# Side-chain replacements in a minibinder against sea anemone coagulation factor V

The starting design is an 84-residue helical minibinder that rests its third and fourth helices against coagulation factor V isoform X1 from Nematostella vectensis, possibly a single domain of that protein. All structures and binding outcomes described here are computed, not measured.

Target: MPTEACSGPALGIENGRIEAAQMSQSSYAEDNPIYGPDRARLNIPSTPYGAQLKASDSDGGWFKIDLLNTHVITAFAMQGYGSTGSAARVTSFLISSSNDDAAWLSVAHTHGSPKIFPGNTDNTGILKTTFSPPVIGRYFKITTKTCSVYCSFRLEIYCCVKI

Starting design: DHEIEELERLIDAFEKAPSKKLETQMVAILERQKDKYEGNLNIAIKTLIAMLQDAIAAPEDVNLSYLYKYITQLGRAIVKKMRQ

The two are predicted to dock like this:
Amino acid sequence: MPTEACSGPALGIENGRIEAAQMSQSSYAEDNPIYGPDRARLNIPSTPYGAQLKASDSDGGWFKIDLLNTHVITAFAMQGYGSTGSAARVTSFLISSSNDDAAWLSVAHTHGSPKIFPGNTDNTGILKTTFSPPVIGRYFKITTKTCSVYCSFRLEIYCCVKI
Amino acid sequence: DHEIEELERLIDAFEKAPSKKLETQMVAILERQKDKYEGNLNIAIKTLIAMLQDAIAAPEDVNLSYLYKYITQLGRAIVKKMRQ
């Protein structure tokens, strides 16, 4: 039986402890920075109700966080855009980590291929994904594989420990 | 500390050629060391032990390459912190 993984607190995307300068993304809907990564805070209560990538980034777009030092990341939570209008969510994605923002290690199946995680099935619900083994690194990246009509997201990351 | 230096040597050898022997040796050192540290470092050490035990228990035909990379990364971060 594997040892129970430690549960960890939220790192602070939602509450602002993770600063905007630590977050980046591959593109902005309409080339408009109003849809930038500071809108990717879980449960963000004001418009725009989410970060949003260009439609051309539905496969291969990304959102990245510089955690400033190595973290043991145990889980992450994701929502789509915070309204009930058009379908605006990431529906499948990849996870990777890095220590130097250059060499990336993808979360993979046992046979070595990158694991495609299921994403949100509605805009507003919180989908929590747990990692076993945990994801380890300074940089944490979500890469989109499929999106609904719009490629929008809000996030939180959970960490067992920072080193 | 002699055990911290030995742990680093084992991590280096493991990165080059993972083996259950190396995993077992690393667990032994980490189990002896863990109670010398508190807080986040203690938790990180326990996490590495669990990952190593998963690698030891895994069937021989399972590809563990990504787990090995995470073991190496966490091991190096722990050794760096132990030296501070």

On binder helix 3, Asn40, Ile43 and Ala44 gather around target Val161, near the end of the target chain. Helix 4 runs across target Leu105, Pro133 and Ile136 toward Thr70 and Ile163. The binder loop between these helices meets target Thr110 and His111.

Each step alters the template, meaning the best design so far, and is judged against it.

## Step 1: Tyr70→Leu

Binder Tyr70, on helix 4, hydrogen-bonds to target Ser97 and packs against Leu105, Val135 and Ile136. With leucine in its place, predicted affinity rises. Leu70 gives up the hydrogen bond and settles against target Pro133 and Ile136, suggesting that a compact aliphatic side chain fits this nonpolar patch better. The variant becomes the template.

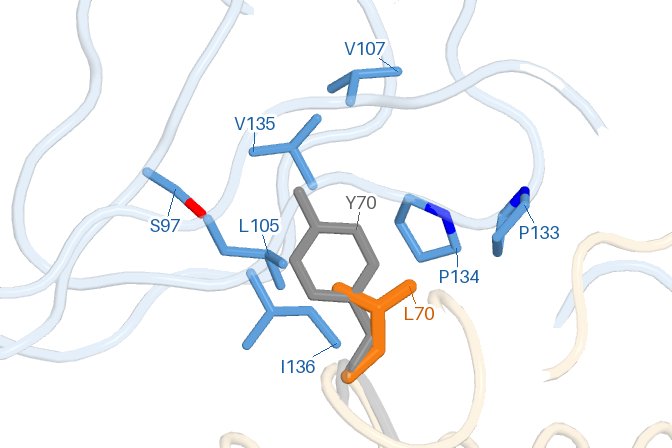
Tyr70→Leu near target Ser97, Leu105, Pro133 and Ile136, with the old side chain gray, the new one orange and target residues blue. The close-ups each come from a single predicted structure, whose polar contacts are dashed; only those that persist from model to model count as bonds in the text.

## Step 2: Leu70→Trp

Binder Leu70, lying against target Pro133 and Ile136, now gives way to tryptophan. This variant is predicted to bind more loosely than the template. No reliable bound arrangement emerges, so its contacts cannot be read, but the earlier gain on removing tyrosine suggests that large rings fit poorly here. Leucine stays.

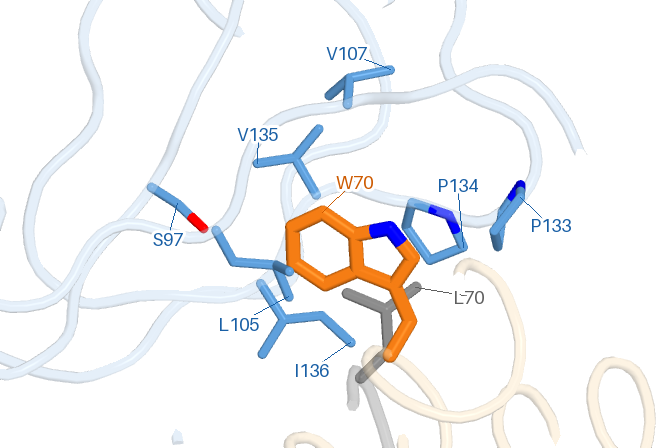
Leu70→Trp near target Leu105, Pro133 and Ile136.

## Step 3: Thr72→Val

Binder Thr72, on helix 4, has no steady contact with the target. On its replacement by valine, predicted affinity increases. Val72 makes no steady contact either, although binder Ser65 gains hydrogen bonds to the backbone of target Thr110 and His111, and Asn63 shifts its contacts. The effect is presumably indirect, and the contacts do not establish its cause. Valine is carried forward.

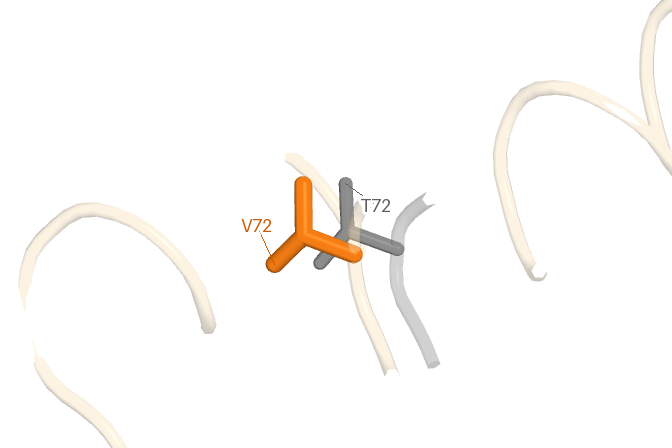
Thr72→Val, with no target residue close enough to be drawn.

## Step 4: Gln73→Met

Binder Gln73, on helix 4, packs against target Ile136 and hydrogen-bonds to its backbone. Predicted affinity for the methionine variant goes up. Met73 loses the hydrogen bond but spans target Ser98, Leu105 and Ile136, while binder Ala77 gains contact with target Ile163. A flexible, nonpolar side chain probably covers this surface better than an amide does. Met73 joins the template.

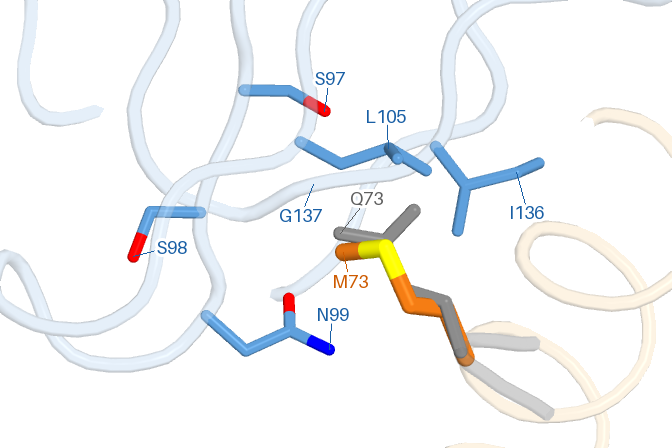
Gln73→Met near target Ser98, Leu105 and Ile136.

## Step 5: Asn40→Gln/Lys69→Gly

Binder Asn40, on helix 3, packs against target Val161 and Lys162 and hydrogen-bonds to the Lys162 backbone; binder Lys69, on helix 4, leans on target Leu105. Replacing both is predicted to be favorable. Gln40 keeps the hydrogen bond with less packing, Gly69 only grazes Leu105, and binder Tyr66 gains contact with target Ser106. Removing the lysine may let helix 4 settle differently, but neither replacement can be credited alone. Both are kept.

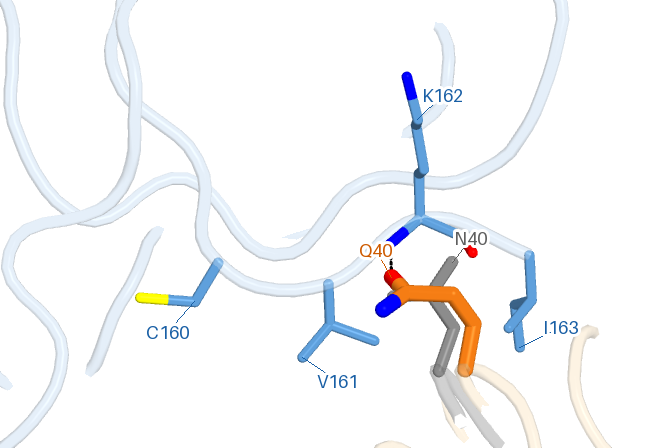
Asn40→Gln near target Val161, Lys162 and Ile163.

## Step 6: Tyr66→Phe

Consider binder Tyr66, on helix 4, which lies against target Leu105, Ser106, Val107 and Pro133. Changing it to phenylalanine hurts predicted binding. Phe66 touches the same residues, while binder Asn63 trades its hydrogen bond to target His109 for one to Thr110. The missing hydroxyl evidently matters, but the contacts do not show why. Tyrosine stays.

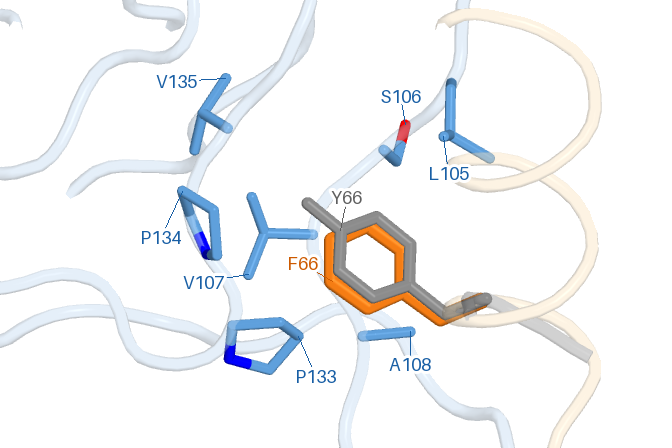
Tyr66→Phe near target Leu105, Ser106, Val107 and Pro133.

## Step 7: Lys81→Trp

Binder Lys81, near the end of helix 4, just brushes target Ile163. When tryptophan takes its place, predicted affinity falls. Trp81 does pack against Ile163, but binder Tyr66 loses target Pro133, and binder Asn63 loses its hydrogen bond to target His109. The bulky ring may shift the helix at the expense of contacts farther along. The template keeps lysine.

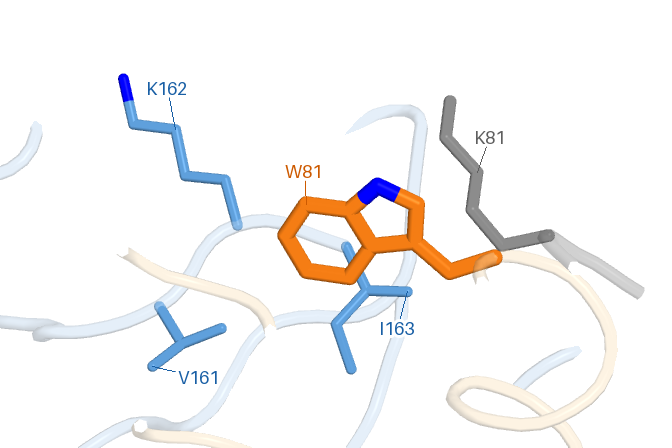
Lys81→Trp near target Val161, Lys162 and Ile163.

## Step 8: Ala44→Ile

Binder Ala44, on helix 3, rests its methyl group on target Ile163. The isoleucine variant is expected to bind far more loosely than the template. Ile44 reaches target Val72, Val161 and Ile163, yet binder Gln40 loses its hydrogen bond to the target Lys162 backbone. The branched side chain may wedge the surfaces apart despite its added contacts. Alanine is retained.

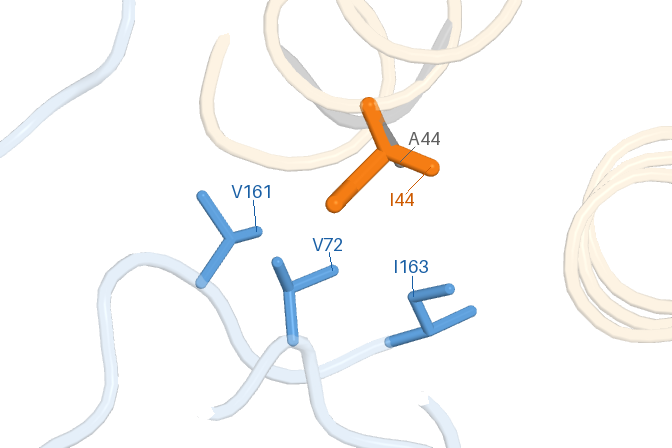
Ala44→Ile near target Val72, Val161 and Ile163.

## Step 9: Glu60→Ala

Binder Glu60, in the loop before helix 4, has only marginal contact with target Thr110. After its replacement by alanine, predicted affinity holds about level. Ala60 has no steady target contact, and the neighboring loop residues merely exchange partners. The glutamate seems to contribute little, and the template is unchanged.

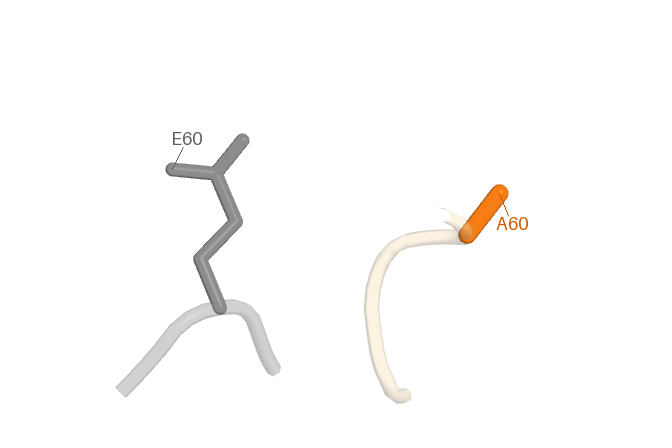
Glu60→Ala, with the old binder overlaid on the new pose and no target residue near enough to be drawn.

## Step 10: Ala50→Phe

Binder Ala50, on helix 3, makes no steady contact with the target. Predicted affinity for the phenylalanine variant stays about the same. The ring reaches target Met1, but a chain terminus is often mobile and may offer little to grip. The replacement is not adopted.

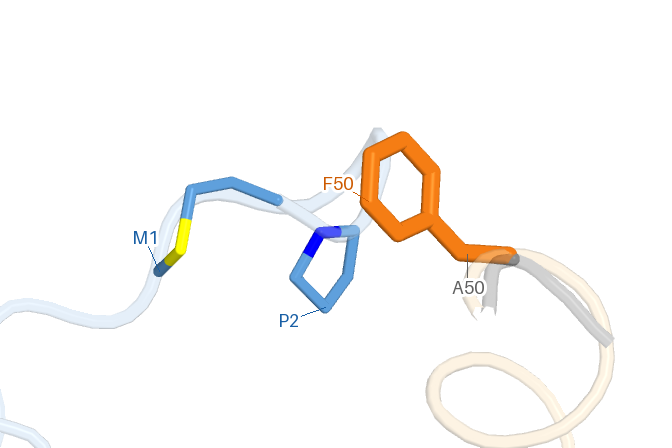
Ala50→Phe near target Met1 and Pro2.

## Step 11: Gly69→Pro

Binder Gly69 sits within helix 4, scarcely touching target Leu105. Proline here is predicted to be strongly unfavorable. Pro69 packs against Leu105, but binder Tyr66 loses that contact and binder Asn63 lets go of target His109 and Thr110. Proline lacks the backbone amide hydrogen that a helix needs, so it probably distorts this part of the binding face. Glycine stays.

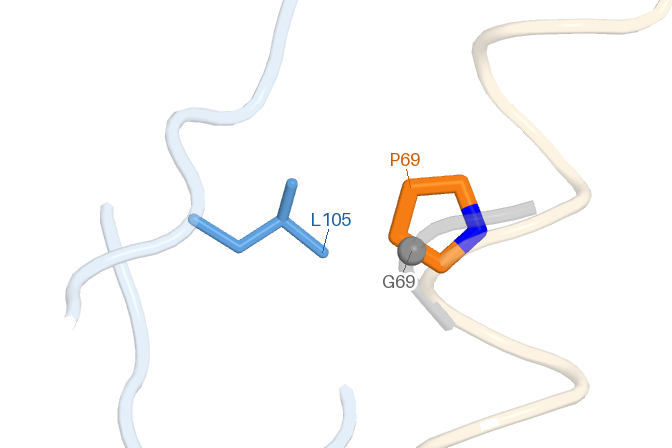
Gly69→Pro beside target Leu105.

## Step 12: Leu67→Met

Next comes binder Leu67, on helix 4, which has no steady target contact in the template. Methionine here makes little difference to predicted binding. Met67 reaches target Pro133, but binder Tyr66 and Leu70 already cover that residue, so the extra contact may add little. Leucine is retained.

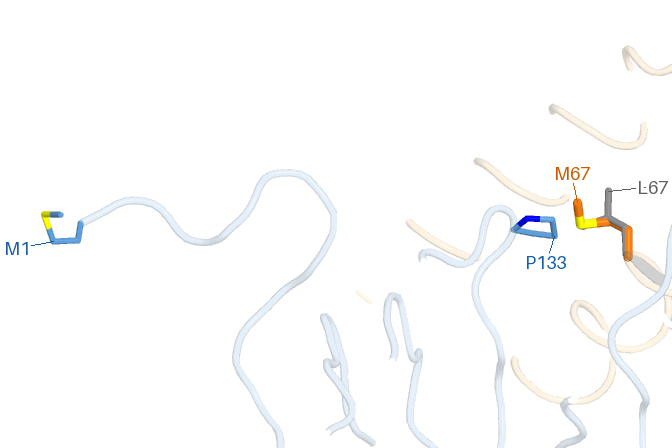
Leu67→Met near target Met1 and Pro133.

## Step 13: Ala44→Phe

Binder Ala44 still rests on target Ile163. When phenylalanine is placed here, predicted affinity falls. The ring lies against target Thr70 and Val72 instead, binder Gln40 loses its hydrogen bond, and binder Ala77 loses target Ile163. Binder Lys46 also comes close to the like-charged target Lys162. As with isoleucine, bulk appears to dislodge the end of the target chain. Alanine stays.

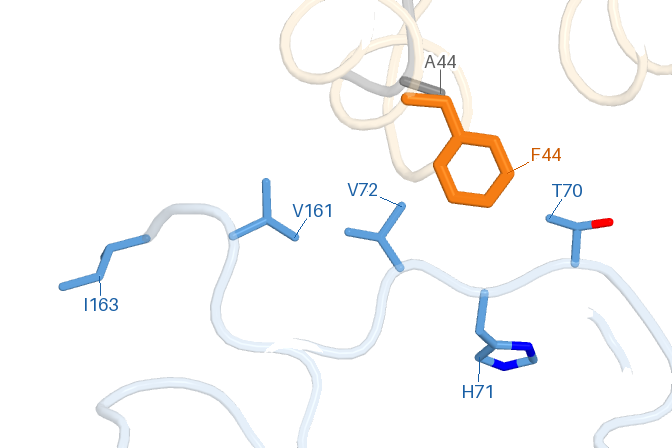
Ala44→Phe near target Thr70, Val72, Val161 and Ile163.

## Step 14: Glu60→Arg

Binder Glu60, at the fringe of target Thr110, is replaced by arginine, reversing its charge. In predicted binding, the variant is hard to distinguish from the template. Arg60 finds no steady partner. Since acidic, neutral and basic residues all fare alike, this position probably lies outside the working interface. The template keeps glutamate.

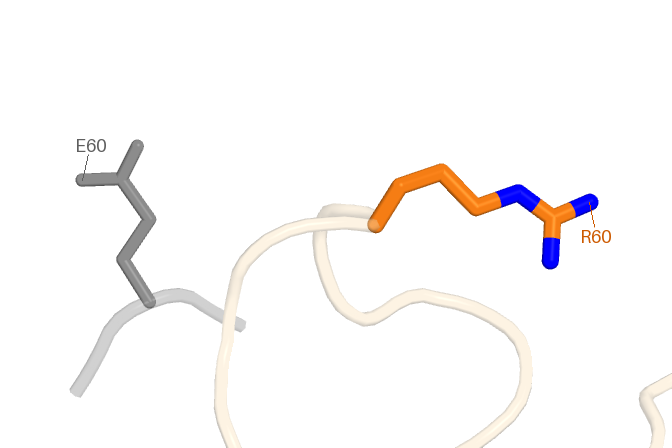
Glu60→Arg, with the old binder overlaid on the new pose and no target residue near enough to be drawn.

## Step 15: Ala44→Glu/Asp61→Thr

Binder Ala44 packs against target Ile163, and binder Asp61, in the loop, skims target Thr110. As a result of the paired replacements, predicted affinity decreases. Thr61 remains marginal, while Glu44 only brushes target Thr70 and Val72. Binder Gln40 again loses its hydrogen bond, and binder Ala77 its contact with Ile163. The resemblance to the phenylalanine variant points toward position 44, although the two effects cannot be separated. Neither replacement is kept.

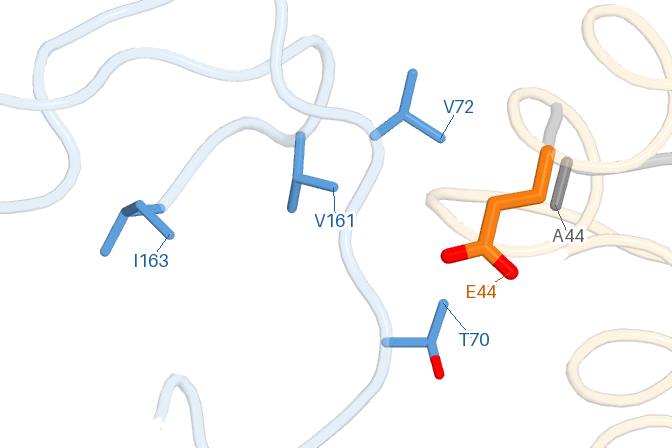
Ala44→Glu near target Thr70, Val72, Val161 and Ile163.

## Step 16: Leu74→Gln

Binder Leu74, on helix 4, packs against target Ile136. Predicted affinity for the glutamine variant drops sharply. No dependable pose is found, so the new contacts are unknown. A polar amide is probably costly in this nonpolar setting and may also disturb packing between the binder's helices. Leucine stays.

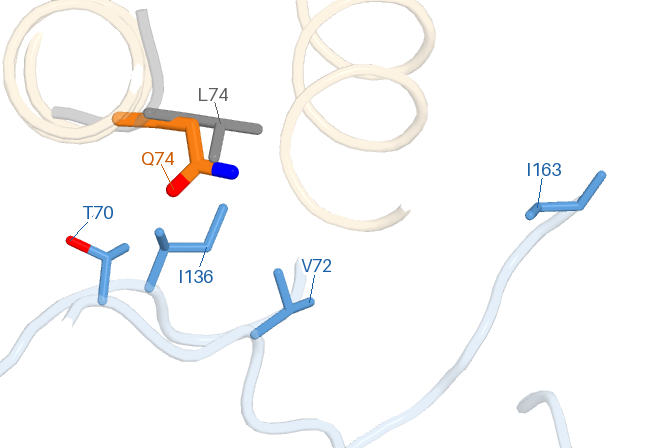
Leu74→Gln near target Thr70, Val72, Ile136 and Ile163.

## Step 17: Ala44→Gly

Binder Ala44 meets target Ile163 through its methyl group, which glycine lacks. The replacement has essentially no predicted effect. Gly44 only grazes target Val161 and Ile163, but the Gln40 hydrogen bond survives, and binder Leu74 and Lys81 close in on Ile163. Smallness seems to matter more here than the methyl contact itself. The template keeps alanine.

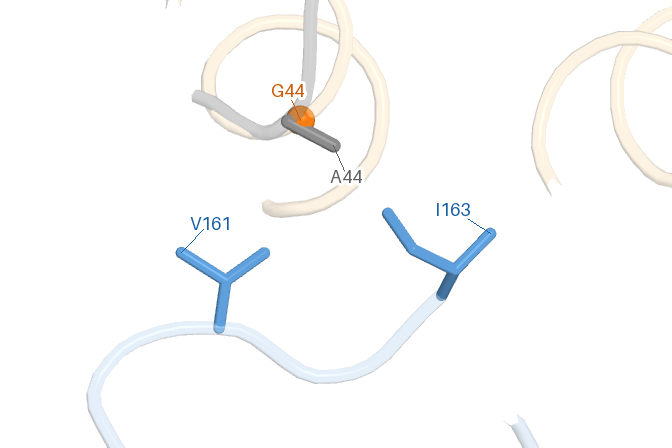
Ala44→Gly near target Val161 and Ile163.

## The resulting design

The best design is the template from step 5, carrying Asn40→Gln/Lys69→Gly/Tyr70→Leu/Thr72→Val/Gln73→Met. It is predicted to bind far better than the starting design, and its interface is modelled with confidence.

Final design: DHEIEELERLIDAFEKAPSKKLETQMVAILERQKDKYEGQLNIAIKTLIAMLQDAIAAPEDVNLSYLYGLIVMLGRAIVKKMRQ

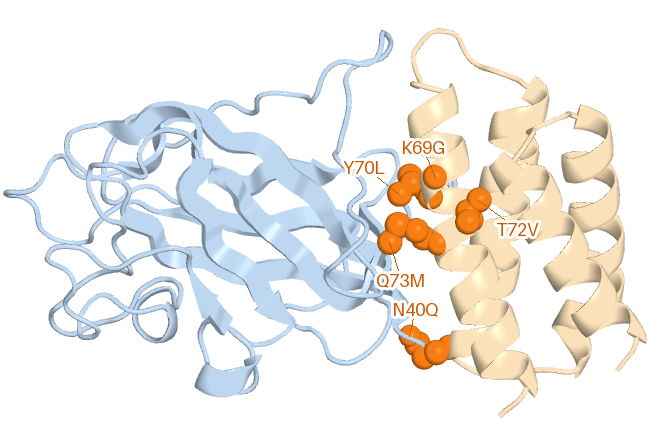
The whole final complex, with the target pale blue, the binder pale orange and side chains that differ from the start shown as orange spheres.

## What this target wants from a binder

The predictions favor medium-sized nonpolar side chains on binder helix 4, covering the patch formed by target Leu105, Pro133 and Ile136. Leu70, Met73 and Leu74 carry this part of the interface, with tyrosine preferred to phenylalanine at neighboring position 66. Valine is favored over threonine at binder position 72, apparently indirectly.

At the end of the target chain, the predictions favor a close approach: alanine or glycine at binder position 44, Ile43 against target Val161, and an amide at position 40 to hydrogen-bond with the target Lys162 backbone. Gln40 and Gly69 are supported only as a pair.

They disfavor large rings at binder positions 70 and 81, bulk at 44, a polar amide at 74 and proline at 69. The replacements tried at 50, 60 and 67 make little difference. Throughout, an added contact is a poor guide to predicted affinity unless the surrounding interface also stays well seated.